Reading a nanobody interface on a GntR domain

Target sequence: MGMERIKKHGIDTELLEEMQNILKQMKEVKDVYSYTQLNHSFHMCLINMSKSETVKNMYLRLGWPLLRIQSVSFAKEGNIEKSINEHQLIINLLNEQKLDELSDLIVKHNEDVIVSVQKVLRS

Starting nanobody sequence: QVQLVESGGGLVQPGRSLRLSCAASGYIISFMYIAWYRQAPGKQRELVASITTSGRIKYADSVKGRFTISRDNGKNTVYLQMNSLKPEDTAVYYCNVEWFEYWGQGTQVTVSS

The predicted pose of the binder on its target:
């Protein structure tokens, strides 16, 4: 749904510019706390680019519990670097307007988030 | 554990100035979209000014040239400088991390002779 709206309405260049700035900061921060907040802002830009209030409201409802769970995942060795690479690929695909490939990447990314949440909840 | 606290409101005469502050804890404001909203009685809450992670600023047309949004990352605080205040600016002012569902009590601004 969100990717279909981007295909229909085009890419919001102001949001893409903000995502690029956020990614630059994600590469610079050293701590999980800062990284997790930047990651949230990156995803909100992508969600707003889709212009879907339904997707946005679902993400907002998850809110702070999601950030806490994500911070546990990002604390694991290698996960921040993997996340940076995925976010860079998202930006590259947006810049190249390869929206079908981007859709596949976002699905894979969401599946990995679900797996990470399940691991935290097993405690 | 996470909060935004608005302050600096008051009763002032038309043409005067006020400076609102939004102090954050638990958030790093330079990583977030921050906005000031206002709500007058019987009206919908409206965007007044916003500042993005890269420093991009937007203003509502009704306040352009009179209001200035800024942030101090060292104090983790966002400001709204309100000059040349008019009775139409009377409202409760809220700061918000855009796209989080967090709204504090706000700070009342009343512009009246």
């Amino acid at each position: 749904m969100g990717m279909e709206r981007i295909k229909k309405h085009g890419i919001d260049t102001e949001l893409l510019e903000e995502m690029q700035n956020i990614l630059k900061q994600m590469k610079e921060v050293k701590d999980v706390y800062s990284y997790t907040q930047l990651n949230h802002s990156f995803h909100m830009c992508l969600i707003n680019m889709s212009k879907s209030e339904t997707v946005k409201n679902m993400y907002l409802r998850l809110g702070w519990p999601l950030l806490r769970i994500q911070s546990v995942s990002f604390a694991k060795e290698g996960n921040i670097e993997k996340s940076i690479n995925e976010h860079q690929l998202i930006i590259n695909l947006l810049n190249e307007q390869k929206l079908d490939e981007l859709s596949d990447l976002i699905v894979k990314h969401n599946e990995d988030v679900i797996v990470s949440v399940q691991k935290v909840l097993r405690s | 554990q996470v909060q935004l606290v608005e302050s600096g409101g008051g009763l002032v005469q038309p043409g005067r100035s006020l400076r609102l502050s939004c102090a954050a804890s638990g958030y790093i404001i330079s990583f977030m979209y921050i906005a000031w909203y206002r709500q007058a009685p019987g009206k919908q809450r409206e965007l007044v000014a916003s500042i993005t992670t890269s420093g991009r600023i937007k203003y509502a047309d009704s306040v352009k040239g009179r209001f200035t949004i800024s942030r101090d990352n060292g104090k983790n605080t966002v400001y709204l400088q309100m000059n040349s205040l008019k009775p139409e600016d009377t409202a409760v002012y809220y700061c918000n991390v855009e796209w989080f569902e967090y709204w504090g009590q706000g700070t009342q601004v009343t512009v009246s002779s």

The target is a GntR C-terminal domain-containing protein from Bacillus sp. AFS040349. Residues are numbered sequentially along each chain, without an antibody numbering scheme. All structures and outcomes here are model predictions, untested by experiment.

The site is almost entirely helical. Initially, the binder's CDR1 loop lies against target Tyr33, Ser34, Gln37 and Leu38. CDR2 faces an acidic patch of target Glu14, Glu17 and Glu18, while CDR3 reaches target His40, Met44, Lys56 and Trp64. Every change is made to the binder and judged against the incumbent, the best design so far.

Problem: What happens to the starting design with p.Ile28Leu in CDR1 plus p.Arg56Phe and p.Lys58Gly in CDR2?

Solution: The combination is expected to hurt badly, and no reliable pose emerges. Binder Arg56 forms salt bridges with target Glu17 and Glu18, and binder Lys58 with target Glu14. Removing both positive charges is a plausible cause, although the leucine also replaces an isoleucine that packs on the target.

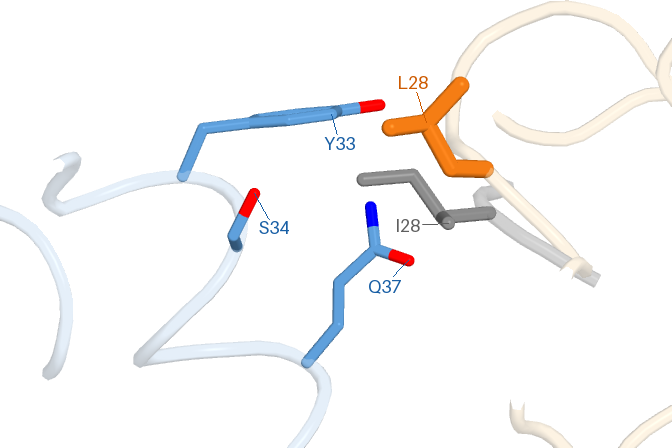
The p.Ile28Leu change overlaid on the earlier pose, with the old side chain gray, the new one orange and target Tyr33, Ser34 and Gln37 blue. Dashes in these pictures mark polar contacts in a single prediction; the text counts only contacts that most of the models share.

Problem: What does p.Ile28Thr do alone?

Solution: It is expected to make little difference, so the incumbent stays. The smaller threonine gives up isoleucine's packing on target Tyr33, Ser34 and Gln37 but retains the backbone hydrogen bond to Gln37. That packing appears dispensable, or is offset by contacts gained elsewhere.

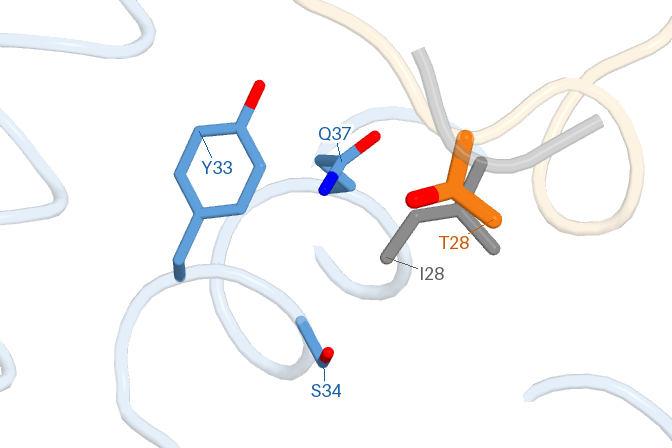
The p.Ile28Thr change beside target Tyr33, Ser34 and Gln37.

Problem: How does the neighboring p.Tyr27Asn fare?

Solution: This design is expected to be a much weaker binder. Binder Tyr27 rests on target Trp64, and with asparagine the model cannot place the nanobody confidently. A small polar side chain probably cannot replace the ring, whether in touching the target or in shaping CDR1.

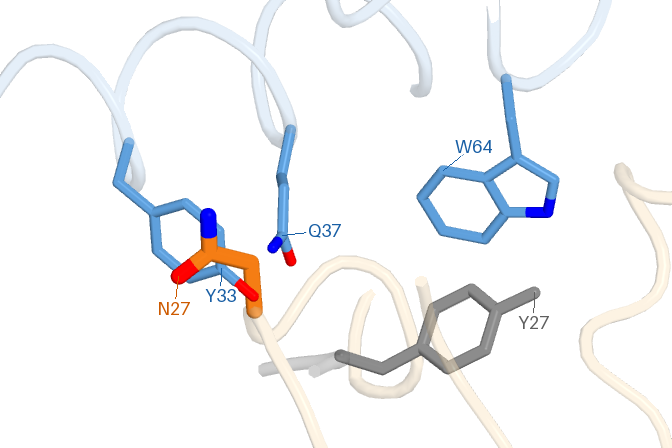
The p.Tyr27Asn change overlaid on the earlier pose, near target Tyr33, Gln37 and Trp64.

Problem: What if p.Ile28Thr is joined by p.Ser54Phe in CDR2 and p.Phe100Leu in CDR3?

Solution: Together they are expected to hurt severely, leaving the pose uncertain. Phenylalanine lacks the hydroxyl that binder Ser54 offers target Glu18, and leucine removes the ring lying against target His40, Trp64 and Leu67. Since the threonine alone is neutral, suspicion falls on these other changes.

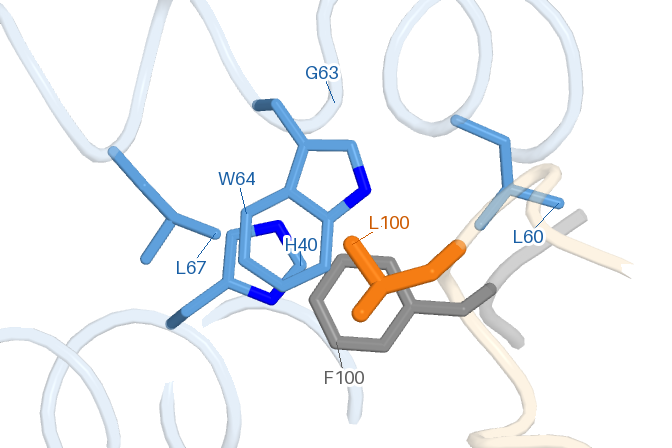
The p.Phe100Leu change near target His40, Trp64 and Leu67.

Problem: What is the effect of p.Thr52Arg in CDR2?

Solution: It is expected to help, and this design becomes the incumbent. Threonine's hydrogen bond to target Glu18 disappears, but arginine still packs against that residue. Extra positive charge beside the acidic patch may explain the gain, although Arg52 forms no salt bridge here. Elsewhere, binder Glu98 gains one with target Lys56.

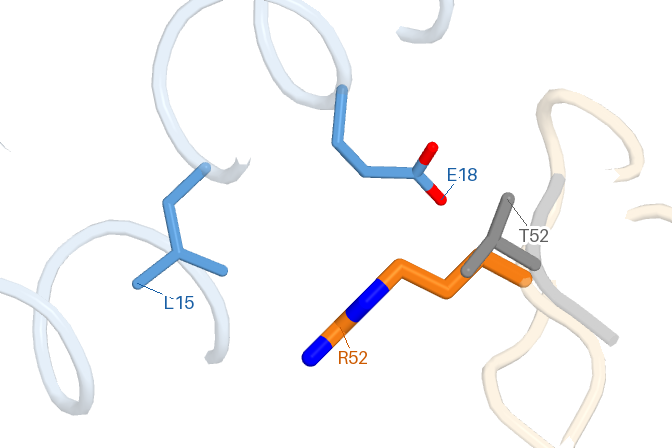
The p.Thr52Arg change beside target Leu15 and Glu18.

Problem: With Arg52 carried forward, what does p.Glu101Asp do in CDR3?

Solution: The result is expected to be a weaker binder. Binder Glu101 only grazes target Leu60, and the shorter aspartate has no lasting contact, which explains little. The cost may be indirect, since binder Ser54 loses its hydrogen bonds to target Glu18.

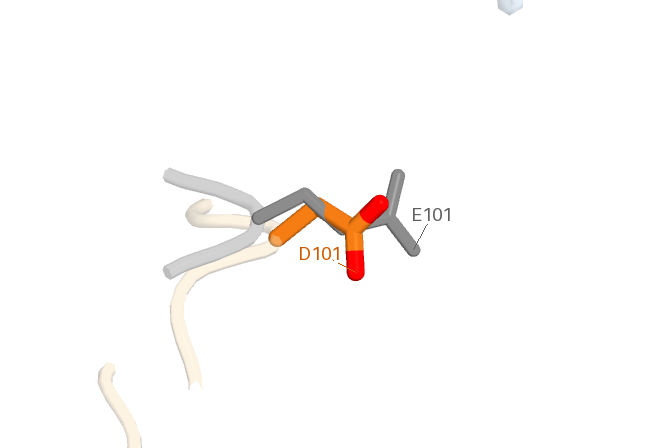
The p.Glu101Asp change, with the old binder overlaid on the new pose and no target residue close enough to draw.

Problem: How do p.Phe31Ser in CDR1 and p.Thr53Arg and p.Arg56Tyr in CDR2 fare together?

Solution: They are expected to hurt greatly, and no dependable pose is found. Serine removes the ring packed on target Gln25, Ser34 and Leu38. Arginine replaces a threonine hydrogen-bonded to target Glu18 and Asn21, and tyrosine cannot keep the salt bridge to target Glu17. Any of these could be responsible.

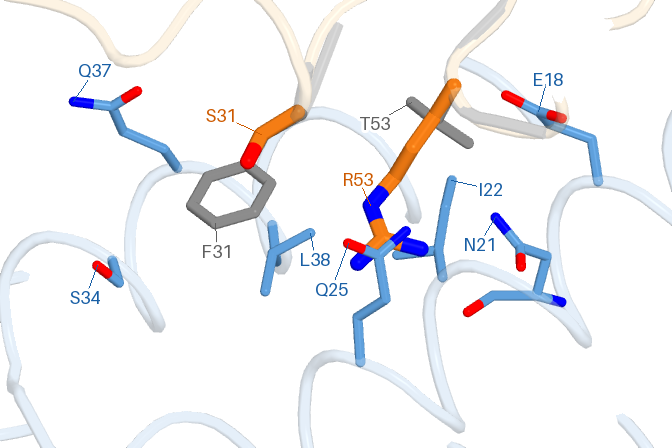
The p.Thr53Arg and p.Phe31Ser changes overlaid on the earlier pose, near target Glu18, Asn21, Gln25 and Leu38.

Problem: What about p.Tyr27Phe, p.Ile28Thr and p.Thr53Gln?

Solution: This design is expected to be a stronger binder, and all three changes pass into the new incumbent. Binder Phe27 brushes target Tyr33 and Gln37 as tyrosine did, and Thr28 keeps the backbone bond to Gln37. The longer Gln53 trades hydrogen bonds with target Glu18 and Asn21 for one with Ser41, still packing on Ile22. Binder Arg56 also regains its salt bridge to target Glu18. No single change can take the credit.

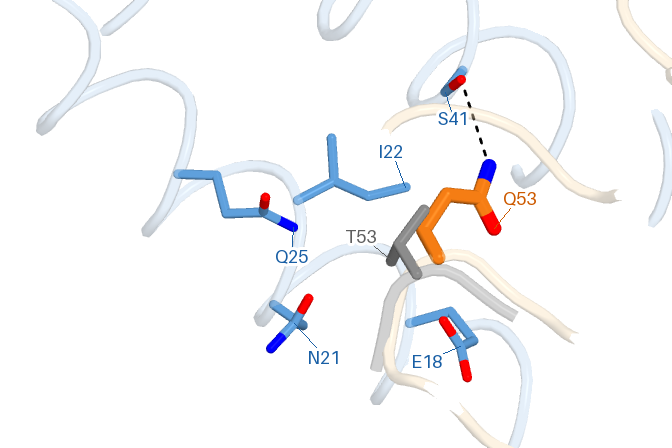
The p.Thr53Gln change among target Glu18, Asn21, Ile22 and Ser41.

Problem: What follows from p.Gly26Lys in CDR1 with p.Glu98Arg and p.Phe100Ser in CDR3?

Solution: The set is expected to hurt. Binder Lys26 preserves the backbone bond to target Tyr33. Binder Glu98, however, has a hydrogen bond to target Asn48 and a salt bridge to target Lys56, and arginine keeps neither, perhaps because like charges repel. Ser100 loses phenylalanine's light contacts, and binder Trp99 leaves target Trp64 and Leu67.

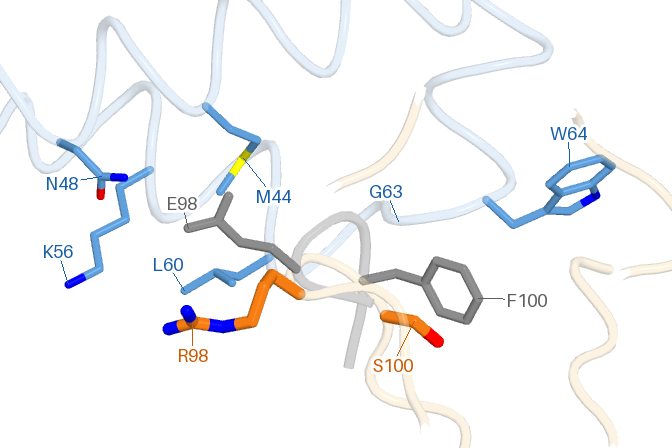
The p.Glu98Arg and p.Phe100Ser changes near target Asn48, Lys56 and Trp64.

Problem: How does the incumbent respond to p.Arg52Ser, p.Gln53Thr and p.Trp99Tyr?

Solution: A much weaker binder is expected. Binder Ser52 and Thr53 both hydrogen-bond to target Glu18, but arginine's charge and glutamine's bond to target Ser41 are gone. Tyr99 packs on target Met44 instead of His40, Trp64 and Leu67, while binder Phe100 takes over His40 and Leu67. The new hydrogen bonds apparently do not cover the losses.

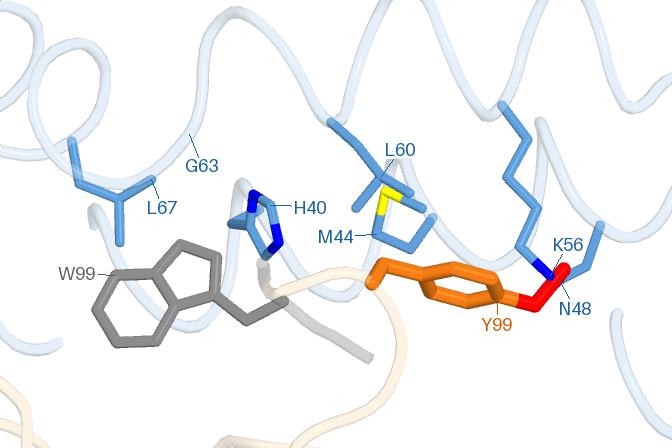
The p.Trp99Tyr change near target His40, Met44 and Leu67.

Problem: What do p.Thr28His, p.Glu98Trp and p.Trp99Ile do?

Solution: They are expected to hurt heavily, with no trustworthy pose. Histidine replaces a residue that bonds through its backbone, so the CDR3 changes are likelier culprits. They remove both the acid paired with target Lys56 and the broad ring covering target His40, Trp64 and Leu67.

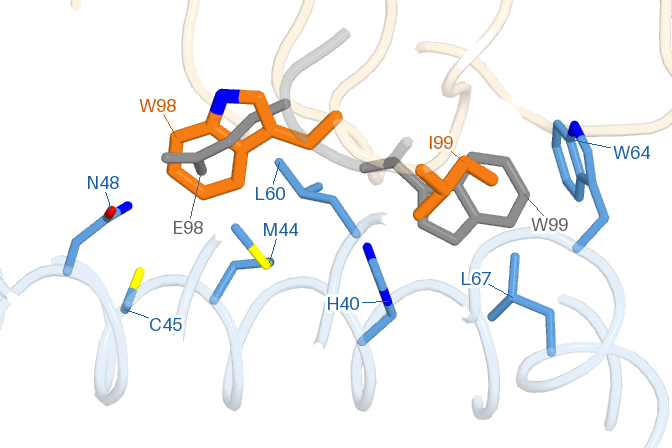
The p.Trp99Ile and p.Glu98Trp changes near target His40, Asn48, Trp64 and Leu67.

Problem: And p.Thr28His with p.Glu98Ser and p.Phe100Ser?

Solution: This design is expected to be a weaker binder. Binder His28 keeps the backbone bond to target Gln37, and Ser100 skims target Leu60 and Trp64 as phenylalanine did. The clearest loss is at position 98, where short, neutral serine engages neither target Asn48 nor Lys56, though the design does not isolate it.

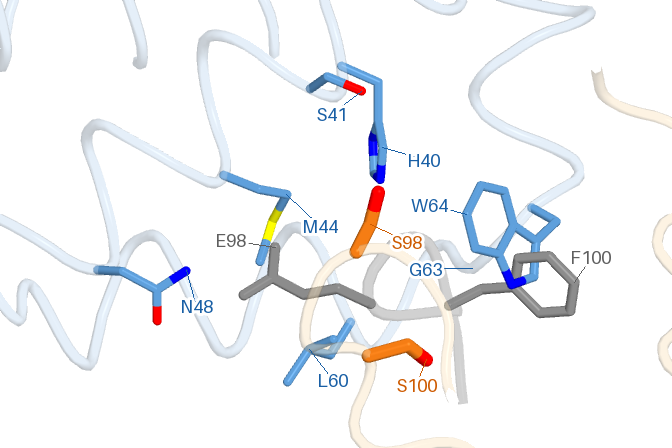
The p.Glu98Ser and p.Phe100Ser changes near target Met44, Asn48 and Trp64.

Problem: What comes of p.Gly26Ser and p.Met32Leu in CDR1 with p.Ser54Asp in CDR2?

Solution: These are expected to hurt sharply, and the pose becomes unreliable. Aspartate puts negative charge where serine hydrogen-bonds to target Glu18, so repulsion is plausible. The other changes might disturb CDR1, where binder Gly26 bonds to target Tyr33 and Met32 packs on target Gln37.

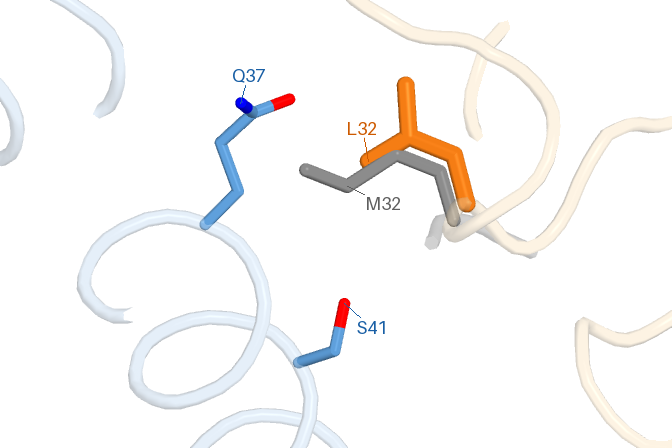
The p.Met32Leu change overlaid on the earlier pose, beside target Gln37 and Ser41.

Problem: How do p.Thr28Asn, p.Phe31Thr and p.Lys58Tyr fare?

Solution: Again a far weaker binder is expected, with no convincing pose. Asparagine could in principle keep the backbone bond to target Gln37. The other changes remove the ring against target Ser34, Gln37 and Leu38 and the salt bridge to target Glu14.

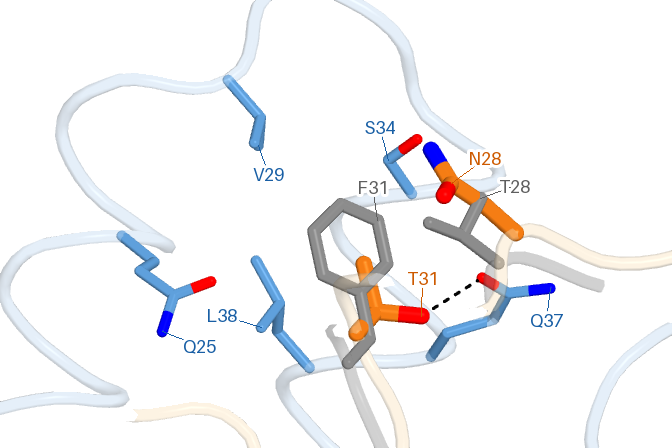
The p.Phe31Thr and p.Thr28Asn changes near target Ser34, Gln37 and Leu38.

Problem: What does p.Phe31Thr do by itself?

Solution: Even alone it is expected to hurt badly, and the model settles on no pose. Threonine is probably too small to cover target Leu38 and its neighbors. This suggests that binder Phe31 is an anchor, and its loss could account for both earlier designs that replace it.

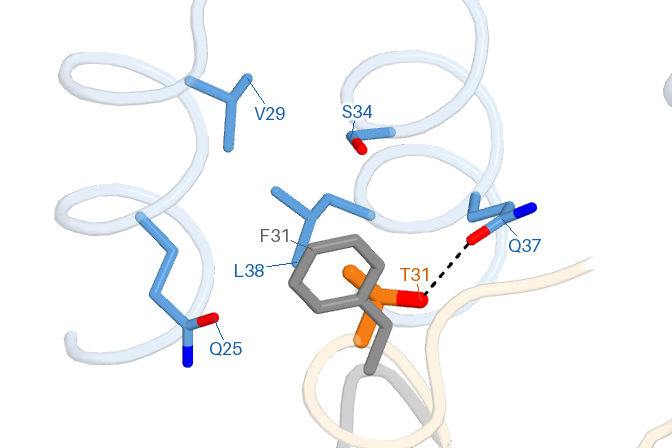
The p.Phe31Thr change near target Gln25, Ser34, Gln37 and Leu38.

Problem: What happens with p.Thr28Ser, p.Trp99Phe and p.Phe100Val?

Solution: The design is expected to be a much weaker binder. Binder Ser28 retains the backbone bond to target Gln37, Phe99 keeps tryptophan's partners and adds a backbone bond to target His40, and Val100 packs on target Gly63 and Trp64. These contacts do not explain the drop.

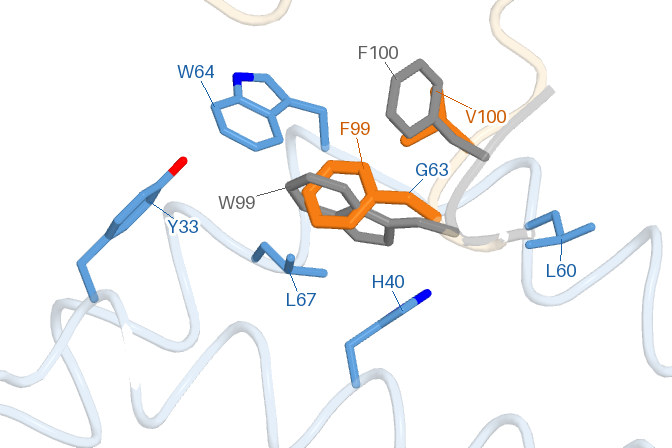
The p.Trp99Phe and p.Phe100Val changes near target His40, Trp64 and Leu67.

Problem: What about p.Arg52Ser, p.Arg56Lys and p.Phe100Trp?

Solution: They are expected to hurt. Binder Ser52 hydrogen-bonds to target Glu18 but carries no charge. Lys56 keeps the salt bridge to target Glu17 while losing arginine's contacts with Glu14 and Glu18, and the larger Trp100 gains no packing. A looser hold on the acidic patch is a reasonable inference.

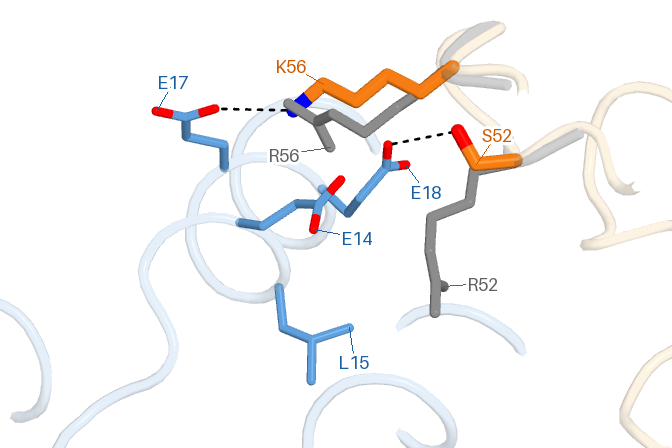
The p.Arg56Lys and p.Arg52Ser changes beside target Glu14, Glu17 and Glu18.

Problem: How do p.Phe27Tyr, p.Arg52Thr and p.Glu101Gly fare?

Solution: The trio is expected to hurt a great deal. Binder Tyr27 packs on target Gln37, Thr52 restores a hydrogen bond to target Glu18, and Gly101 loses a faint contact with target Leu60. The contacts alone do not account for this, but the design undoes the helpful Arg52 and alters a position that was sensitive even to aspartate.

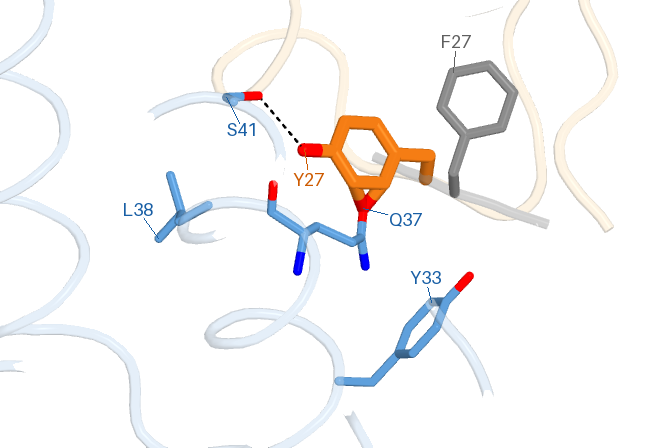
The p.Phe27Tyr change near target Tyr33, Gln37 and Ser41.

Problem: What results from p.Phe27Tyr, p.Gln53Thr and p.Trp99Tyr?

Solution: This design is expected to be a stronger binder and becomes the incumbent. The pose shifts. Binder Tyr27 packs on target Gln37 and His40, and its hydroxyl allows hydrogen bonds to Ser41 and the nearby target backbone. Thr53 exchanges target Ser41 for hydrogen bonds to Glu18 and Asn21. Tyr99 leaves tryptophan's site for target Leu15, Cys45 and Asn48. The same Thr53 and Tyr99 fare poorly alongside Phe27 and Ser52, so their value seems to depend on context.

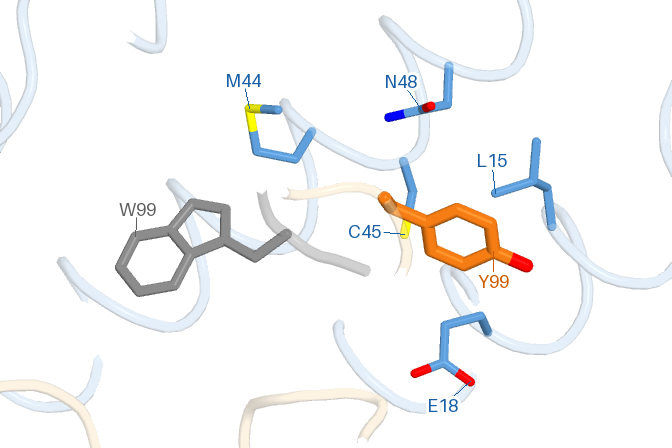
The p.Trp99Tyr change near target Leu15, Cys45 and Asn48, with the old binder overlaid on the new pose.

This last incumbent is the best design overall, carrying p.Ile28Thr, p.Thr52Arg and p.Trp99Tyr relative to the start. It is expected to be a much stronger binder than the starting nanobody, although its modelled interface is only moderately confident.

Final nanobody sequence: QVQLVESGGGLVQPGRSLRLSCAASGYTISFMYIAWYRQAPGKQRELVASIRTSGRIKYADSVKGRFTISRDNGKNTVYLQMNSLKPEDTAVYYCNVEYFEYWGQGTQVTVSS

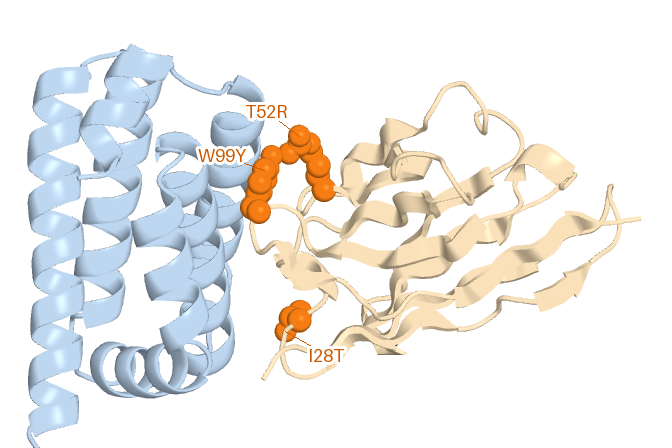
The final complex, with the target pale blue, the binder pale orange and side chains that differ from the start as orange spheres.

For this target, the predictions favor aromatic rings in CDR1: Phe31 against target Leu38 and its neighbors, and Tyr27 by target Gln37, His40 and Ser41. Binder position 28 accepts a small threonine, which bonds to target Gln37.

In CDR2 they favor positive charge and hydrogen-bonding side chains. In the final model, binder Arg52 forms salt bridges with target Glu14 and Glu18, Arg56 pairs with target Glu17, and Thr53 bonds to target Glu18 and Asn21. In CDR3, the favored arrangement has Tyr99 by target Leu15, Cys45 and Asn48, Phe100 on target His40, Ser41 and Met44, and Glu101 paired with target Lys56, despite the like charge of nearby target Glu53.

The clearest predicted penalties come from putting small polar residues at binder positions 27 or 31 and from shortening Glu101. Removing positive charge from CDR2, adding an acid there or replacing Glu98 also looks unfavorable, though that evidence comes only from combined changes.